# Editing an antibody Fv against an archaeal BsuPI domain protein

The starting design is an antibody Fv modelled against an intracellular proteinase inhibitor BsuPI domain-containing protein from a Euryarchaeota archaeon.

Target: MLLVLPTLQGPDRVDPRRGHLVVEMDRTTYGIGELVRFSLYNGKGDAIFLACSAPWVVSRAIEGEWRWVEDHPCEGGAIPLESGATYAASWRSETQNASASLVPVEPGYYRLDVIAFPCPETWDGCRFVDLPAFFWIR

Starting design: VH: EVQLVESGGGLIQPGGSLRLSCAASGLTVSDFPMSWVRQAPGKGLEWVSVLGISGTTYYAGSVKGRFTISRDNSKNTLYLQMNSLRAEDTAVYYCAREAPPFYMDVWGQGTTVTVSS VL: DIQMTQSPSSLSASVGDRVTITCRASQSGLFIYNWYQQKPGKAPKLLIYAADRLHSGVPSRFSGSGSGTDFTLTISSLQPEDFATYYCQQDKFWKSTTFGPGTKVDIK

Structure prediction before any mutation:
């Protein structure tokens, strides 16, 4: 008896990211000081816009609240991300100590917020979307 | 619990200087971007300055070059050094903590600065 | 020069009324919008962040919405403790920010 299954046609039919803005991490758990790689995929039908070259922030869960870990400058002009395109970035999970030397961040539960705009900067009232991703550093 | 307490306001003549303090309890000032926001009598809120956790500073155009934001981590205290004061600097000055991604979730009760001859 | 407007500038309402306050930016841009409440002689208090997210401890009768140039704060059933001035805030990634002129809500 041959089971009739849906055809194995085109990856578009099985891509769960179609129609969505998707933040993907390369891991869900990282070692202390490990490079954190992530991406934003534009699965929507139109271009979206990033306010700058590093439109993201990192925070850590401490005592029931999210505390800043990274507040890098948001420099440059808006960057379009076309339909089907990917913005890739990485965070070196380090911070400066009192001597201005880089040291690994503390172990814990972390949140990466990628900030994107579903419309051009020139459109009136373009409202951002915040795209959180969660991960551990252990 | 979590508190921000401003002090150092007062009456000063134009051209004078004051330093405002914002003492924190229940939070560590170096863990959060910290802002000063002012409110002139009968007016709305006006942002003044922010100090990021990395030490980066930003200022409103109306105060840039005259005001300096800083912190002393050993005293868990934020400061606003105000020089060359003008009548339009008359306001209640609030300090506020910025939470990620970008909103001010803890405010002090303010300290009043009056610049008058 | 970027301006924020709020409508109405003031209103009187009865306990139990539905109240809607609108904030509009004079220019388009890539901004973050928040809402604050301030009572006379008191510090501002965060109500809504990122246009539509309710801050912890804020009663569920408060809600935010909007897209385009218009952002709204809604109080579904006004309570006596809701008489205050409400400010919207436009933030460009903490590097600079602008507050709206405020909307005063008084009891009828």
């Amino acid at each position: 008896m041959l089971l009739v299954l849906p055809t194995l046609q085109g990856p578009d039919r099985v891509d769960p990211r179609r129609g969505h803005l998707v933040v993907e991490m390369d891991r869900t758990t990282y070692g202390i000081g490990e490079l954190v790689r992530f991406s934003l995929y534009n699965g929507k039908g139109d271009a979206i816009f990033l306010a700058c070259s590093a439109p993201w922030v990192v925070s850590r869960a401490i005592e029931g609240e999210w505390r800043w870990v990274e507040d890098h400058p948001c420099e440059g002009g808006a960057i379009p991300l076309e339909s089907g395109a990917t913005y890739a970035a990485s965070w070196r999970s380090e911070t400066q100590n009192a001597s201005a030397s880089l040291v690994p961040v503390e172990p814990g539960y972390y949140r990466l917020d990628v900030i994107a705009f579903p419309c051009p900067e020139t459109w009136d009232g373009c409202r951002f979307v915040d795209l959180p991703a969660f991960f551990w550093i252990r | 619990e979590v508190q921000l307490v401003e002090s150092g306001g007062g009456l000063i003549q134009p051209g004078g200087s004051l330093r405002l303090s914002c003492a924190a309890s229940g939070l560590t000032v170096s863990d959060f971007p910290m802002s000063w926001v002012r409110q002139a009598p009968g007016k709305g809120l006006e942002w003044v300055s922010v100090l990021g956790i990395s030490g980066t500073t930003y200022y409103a155009g109306s105060v840039k070059g005259r005001f300096t934001i800083s912190r002393d981590n050993s005293k868990n205290t934020l400061y606003l050094q105000m020089n060359s004061l003008r009548a339009e600097d008359t306001a209640v000055y609030y300090c506020a903590r910025e939470a990620p991604p970008f909103y001010m979730d803890v405010w002090g009760q303010g300290t009043t600065v009056t610049v008058s001859s | 020069d970027i301006q924020m407007t709020q409508s109405p500038s003031s209103l009187s309402a009865s306990v139990g009324d539905r109240v809607t306050i609108t904030c509009r930016a004079s220019q388009s841009g890539l901004f973050i919008y928040n809402w604050y409440q301030q009572k006379p002689g008191k510090a501002p208090k965060l109500l809504i962040y990122a246009a539509d997210r309710l801050h912890s401890g804020v009663p569920s009768r408060f809600s935010g919405s909007g897209s385009g140039t218009d952002f709204t704060l809604t109080i579904s059933s006004l309570q006596p403790e809701d008489f205050a001035t409400y400010y919207c805030q436009q933030d460009k990634f903490w590097k600079s920010t602008t507050f709206g002129p405020g909307t005063k809500v008084d009891i009828k």

Numbering runs sequentially along each chain, and binder residues are marked heavy or light. The heavy loops lie along target E65 to D71, with several side chains gathered around target W68. The light loops cover target F117 and F128 and the charged residues nearby. All structures and effects on binding described here come from computation, not measurement.

## Trial 1: heavy R97L

Heavy R97, at the base of CDR-H3, forms a salt bridge with target E65. With leucine there, predicted affinity decreases sharply. The variant cannot be placed reliably, but losing the charge pair is a plausible cause.

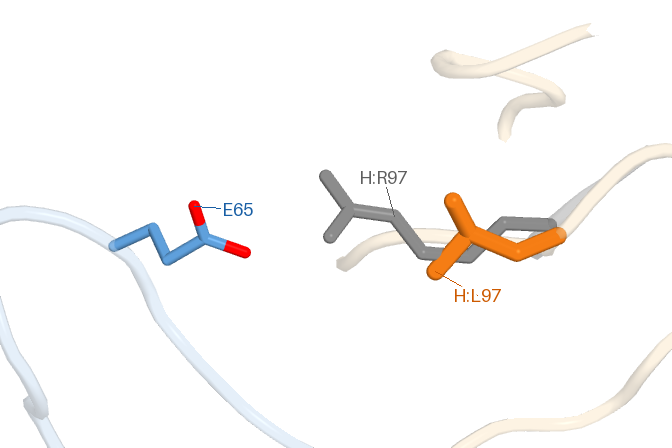
Heavy R97L is overlaid on the earlier pose near target E65, with the old side chain gray, the new one orange and the target blue. In every panel, a dashed line is a polar contact in that particular model; some don't hold up in repeat predictions, and the text doesn't count them.

## Trial 2: heavy F102M and light F31Y

Heavy F102 rests against target V57, W68 and I115, while light F31 grazes target F117, C126 and F128. The pair comes out behind in the prediction. The new pose is uncertain, and either the lost ring or the added hydroxyl could be responsible.

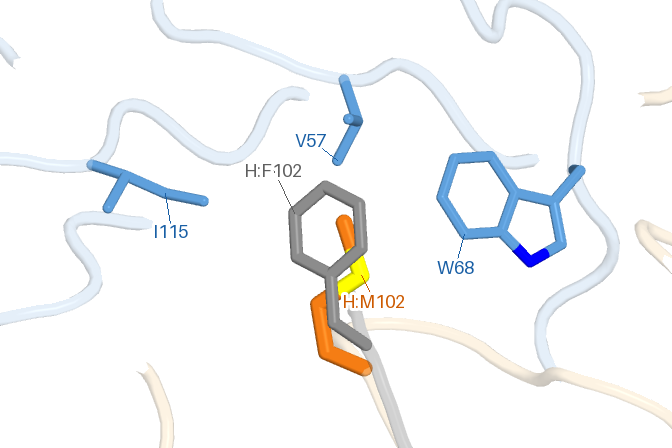
Heavy F102M is overlaid on the earlier pose beside target V57, W68 and I115.

## Trial 3: heavy P101Q and heavy F102H

Heavy P101 only brushes target V57, W68, R111, I115 and D130, beside the hydrophobic contacts of heavy F102. This variant is expected to be a weaker binder. No dependable pose emerges. Polar side chains may suit this greasy patch poorly, or the loop may miss proline's stiffness.

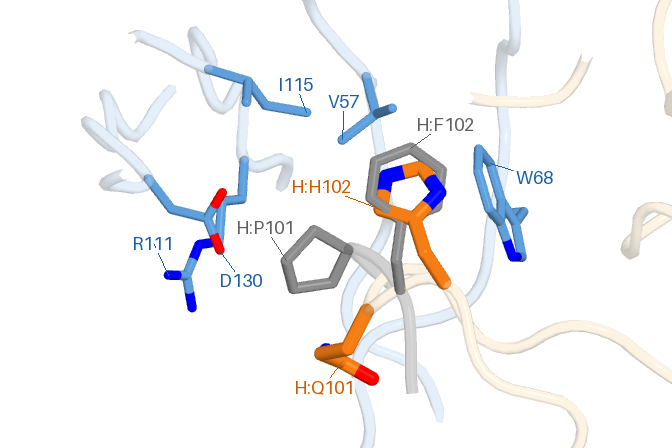
Heavy P101Q and F102H appear with target V57, W68, R111, I115 and D130.

## Trial 4: heavy R97T and light R53K

Both arginines make salt bridges, heavy R97 to target E65 and light R53 to target D130. Replacing them brings a large decrease in predicted affinity. There is no trustworthy pose to inspect. Since lysine keeps its charge and threonine has none, suspicion falls on the heavy edit, in line with trial 1.

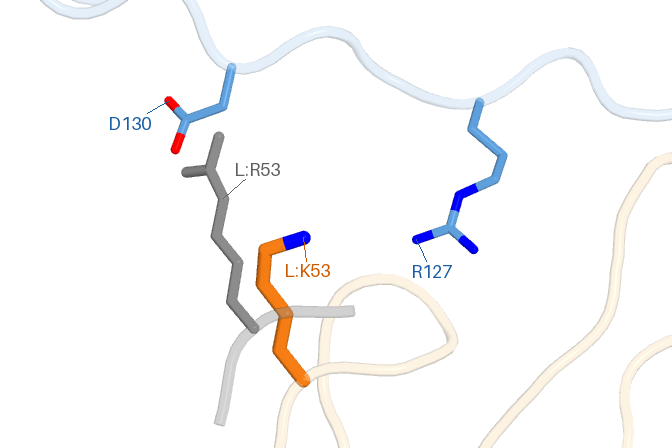
Light R53K is shown with target R127 and D130.

## Trial 5: heavy S54K and light F31M

Heavy S54 hydrogen-bonds to target D71, and light F31 skims target F117, C126 and F128. Predicted affinity increases, making this variant the current lead.

Heavy K54 now forms a salt bridge with target E70 and a hydrogen bond to the backbone of target E94, while light M31 stays in marginal contact. A long, positive side chain plausibly suits this acidic stretch, though neither edit is tested alone.

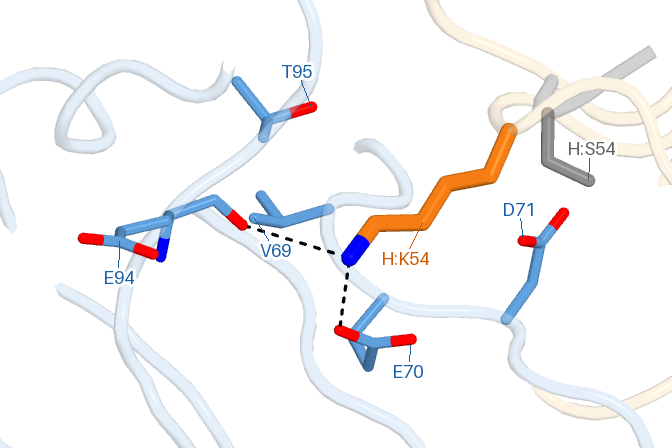
Heavy S54K is drawn with target V69, E70, D71, E94 and T95.

## Trial 6: heavy P33K

Heavy P33, in CDR-H1, leans on target W68. Lysine comes out ahead in the prediction and is carried forward.

It touches both target W68 and D71. Nearby, heavy D31 gains a backbone hydrogen bond with target W68, which heavy F32 now also contacts, although heavy K54 loses its bond to target E94. Removing proline may let the loop settle against the target strand.

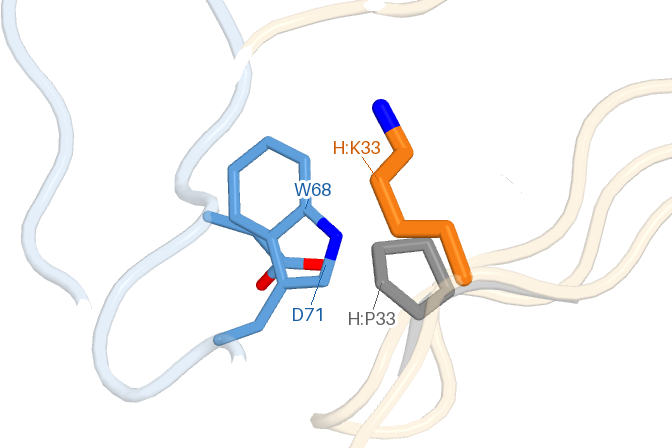
Heavy P33K sits beside target W68 and D71.

## Trial 7: heavy K33F and heavy P100W

Heavy K33 contacts target W68 and D71. Heavy P100 nestles against target S59, W66, R67 and W68, with a backbone hydrogen bond to target R111. Predicted affinity decreases with the two aromatics.

Heavy F33 keeps the same partners, but heavy W100 shifts to target V57, D113, I115 and F128, retaining only W68. Leaving the proline's niche may be the cost, though light K95 also loses a salt bridge to target E75.

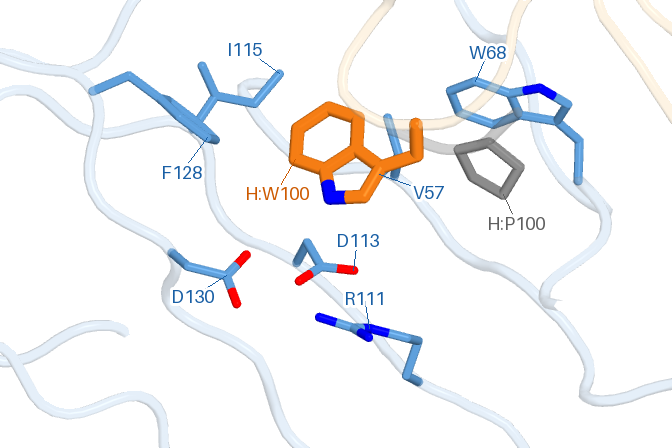
Heavy P100W is shown among target V57, W68, D113, I115 and F128.

## Trial 8: heavy K33H

Histidine replaces the lysine lying against target W68 and D71. Predicted affinity is essentially unchanged, so the current lead keeps lysine. Heavy H33 holds both contacts and adds a hydrogen bond to target D71, while light-chain contacts to target C74 and E75 lapse. A full positive charge seems unnecessary here.

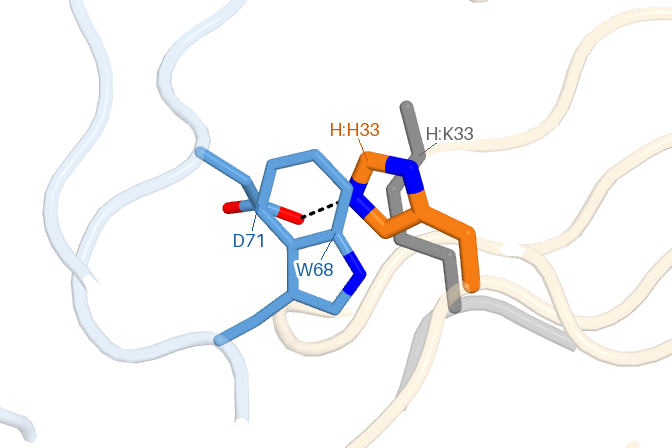
Heavy K33H appears next to target W68 and D71.

## Trial 9: heavy I53G

Heavy I53, in CDR-H2, presses on target W68, V69 and D71, and its backbone hydrogen-bonds to that aspartate. The glycine variant is expected to be a much weaker binder. The hydrogen bond survives but the packing disappears, suggesting that the hydrophobic bulk matters. Glycine may also loosen the loop.

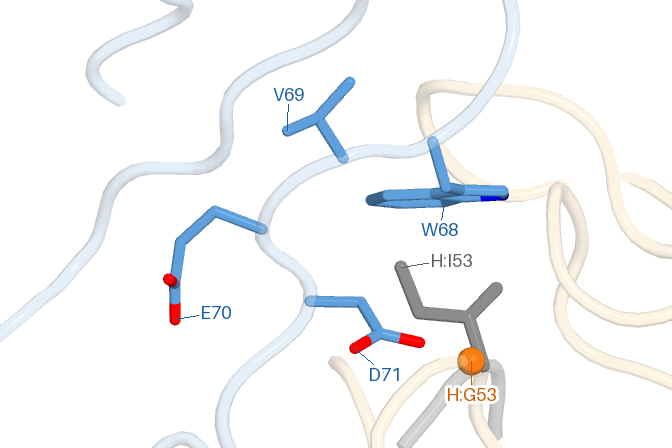
Heavy I53G is drawn with target W68, V69, E70 and D71.

## Trial 10: heavy P100L

This time heavy P100, tucked against target S59 and W66 to W68, changes alone. Leucine comes out far behind in the prediction. It reaches only target V57 and W68, and the backbone bond to target R111 is gone. Hydrophobicity apparently cannot substitute for proline's compact ring and constrained backbone.

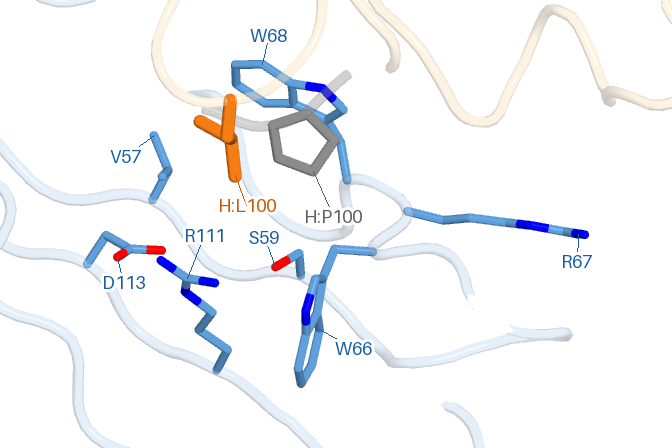
Heavy P100L is shown with target V57, S59, W66, R67, W68 and R111.

## Trial 11: heavy P100K and light L30D

The same proline changes along with light L30, which lies on target A51 and F117. Predicted affinity decreases steeply, and the pose is unresolved. Both edits put charge into largely nonpolar contacts, although trial 10 suggests that losing the proline could be enough.

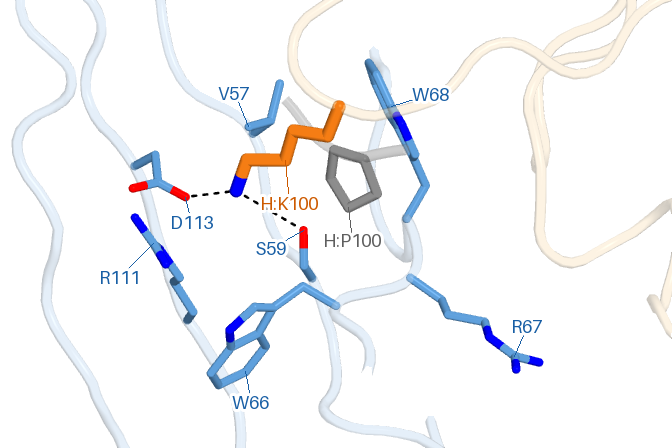
Heavy P100K appears near target S59, W66, R67, W68 and R111.

## Trial 12: light K95R

In the current lead, light K95 of CDR-L3 forms a salt bridge with target E75. The arginine variant is expected to be a stronger binder, and the edit stays.

Light R95 trades that bridge for packing against target P73 and a hydrogen bond to the backbone of target C74. Both side chains are positive, so the benefit probably comes from arginine's reach and flat guanidinium group.

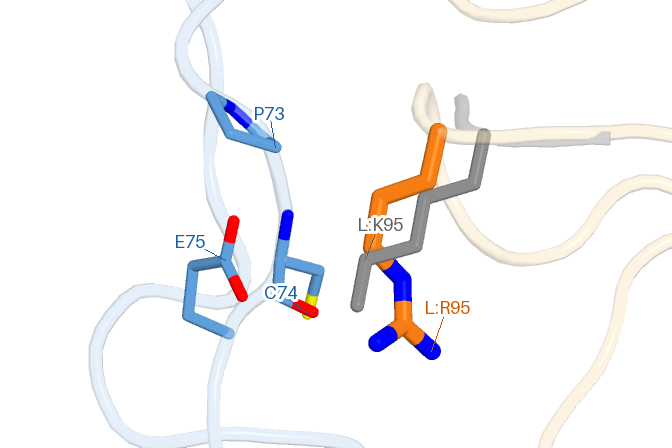
Light R95K is drawn beside target P73, C74 and E75.

## Trial 13: heavy P101L

Heavy P101 by now rests on target D113. With leucine, predicted affinity decreases. The new side chain also reaches target D130, but heavy F102 moves from target F128 to W68, and light F93 loses a backbone bond with target C74. A bigger nonpolar group beside acidic residues, or a reshaped loop, could explain it.

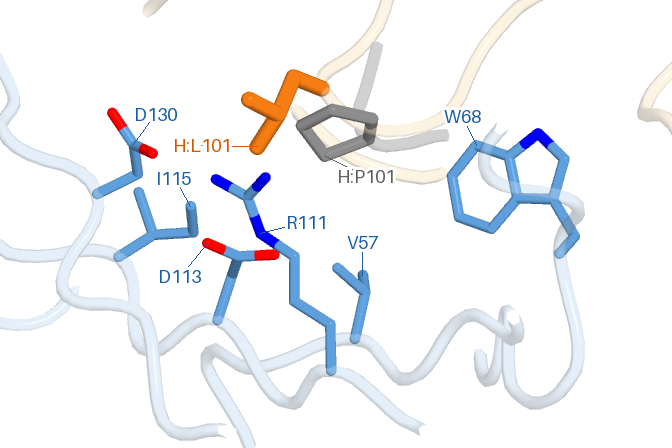
Heavy P101L is shown with target V57, W68, R111, D113, I115 and D130.

## Trial 14: heavy A99G

Heavy A99 makes only glancing contact with target W68. Glycine comes out far behind in the prediction. Its own contact is just as faint, so direct packing does not explain the result. Contacts shift at heavy P101 and F102, hinting that alanine helps hold CDR-H3 in shape.

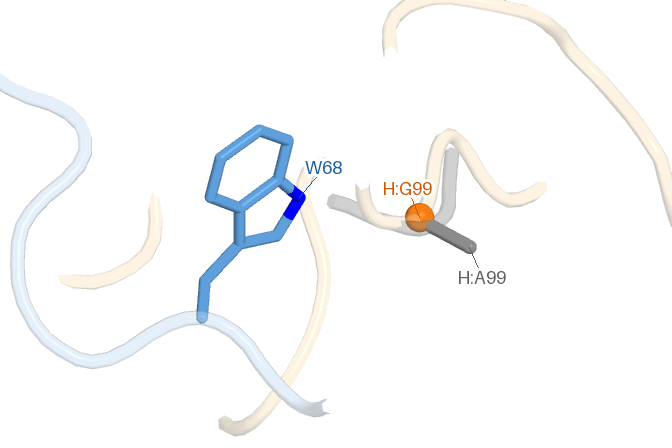
Heavy A99G sits near target W68.

## Trial 15: heavy F32I and light S28R

Heavy F32 lies against target R67 and W68, whereas light S28 has no consistent partner in the current lead. Together the edits give what is expected to be a much weaker binder.

Light R28 gains a salt bridge with target D124. However, heavy I32 loses steady contact, and heavy D31 gives up its salt bridge to target R67 and backbone bond to target W68. The disruption of CDR-H1 probably outweighs the new charge pair.

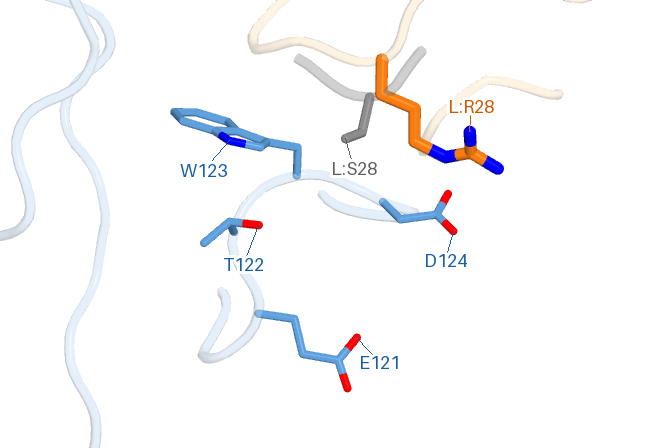
Light S28R appears with target E121, T122, W123 and D124.

## Trial 16: heavy T56R and heavy E98I

Heavy T56 makes no lasting target contact, and heavy E98 hydrogen-bonds to target W68 through its backbone. Predicted affinity increases, and both edits join the current lead.

Heavy R56 reaches target P73, which heavy Y58 releases, and heavy I98 keeps the backbone bond. Both edits make the binder more positive, which may suit the acidic target surface, but their contributions cannot be separated.

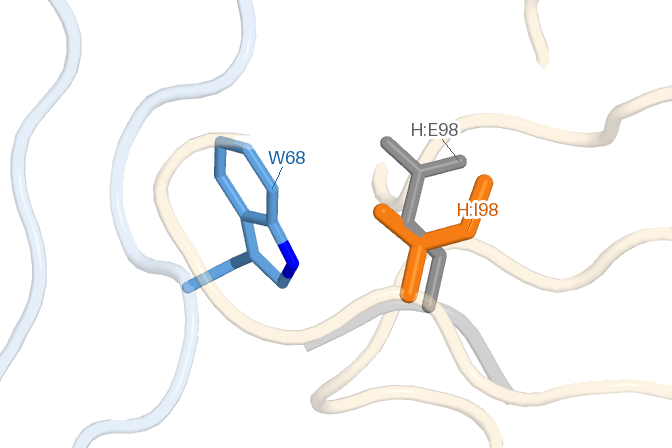
Heavy E98I is drawn with target W68.

## Trial 17: light L30F

Light L30 now sits among target F49, A78, F117 and W123. Phenylalanine comes out about level in the prediction, so leucine remains. The ring exchanges target W123 for E121, and CDR-L1 gains hydrogen bonds to that glutamate. The site seems to accept either hydrophobic residue, with no evident reward for the extra bonds.

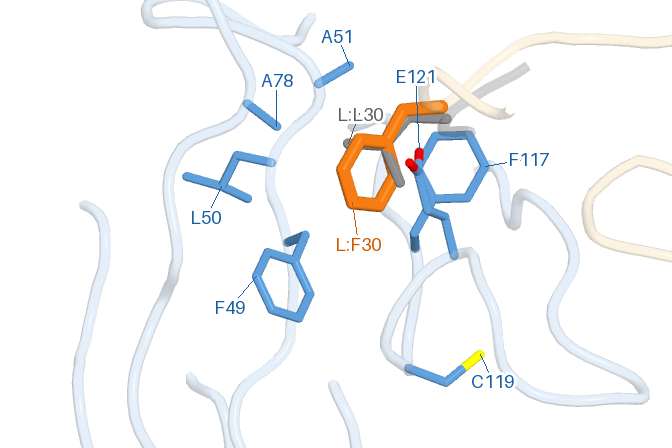
Light L30F is shown among target F49, A78, F117 and E121.

## The final design

The best design is the one from trial 16, carrying heavy P33K, S54K, T56R and E98I with light F31M and K95R. It comes out far ahead of the start in the prediction, and its interface is modelled with confidence.

Final sequence: VH: EVQLVESGGGLIQPGGSLRLSCAASGLTVSDFKMSWVRQAPGKGLEWVSVLGIKGRTYYAGSVKGRFTISRDNSKNTLYLQMNSLRAEDTAVYYCARIAPPFYMDVWGQGTTVTVSS VL: DIQMTQSPSSLSASVGDRVTITCRASQSGLMIYNWYQQKPGKAPKLLIYAADRLHSGVPSRFSGSGSGTDFTLTISSLQPEDFATYYCQQDKFWRSTTFGPGTKVDIK

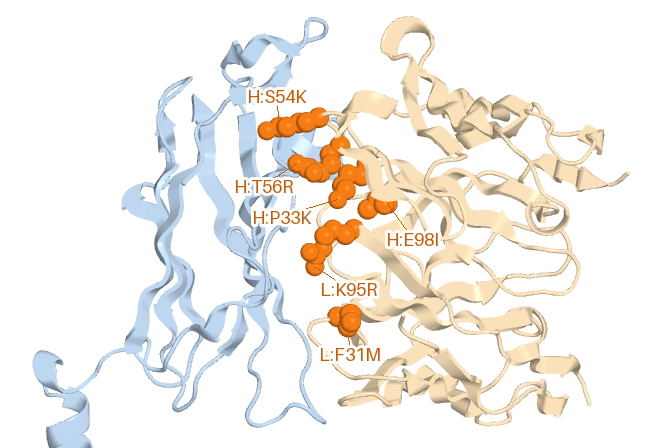
The whole final complex shows the target in pale blue, the binder in pale orange and the side chains that differ from the start as orange spheres.

## What this target wants from a binder

The predictions favor a close fit around target W68, with an aromatic at heavy 32, a bulky aliphatic at heavy 53 and proline at heavy 100. Lysine or histidine serves at heavy 33, and heavy A99 and P101 are worth keeping, probably for loop shape.

They also favor positive side chains around that core: heavy R97 facing target E65, and light R95 against target P73 and C74. Heavy K54 near target E70 and heavy R56 near target P73 fit the pattern, though each arrives with another edit. On the light side, hydrophobic residues at light 30, 32, 93 and 94 cover the patch containing target I115, F117 and F128.

The predictions argue against removing the charge at heavy 97, putting glycine at heavy 53 or 99, replacing the CDR-H3 prolines, or gaining a peripheral salt bridge at the expense of the contacts with target R67 and W68.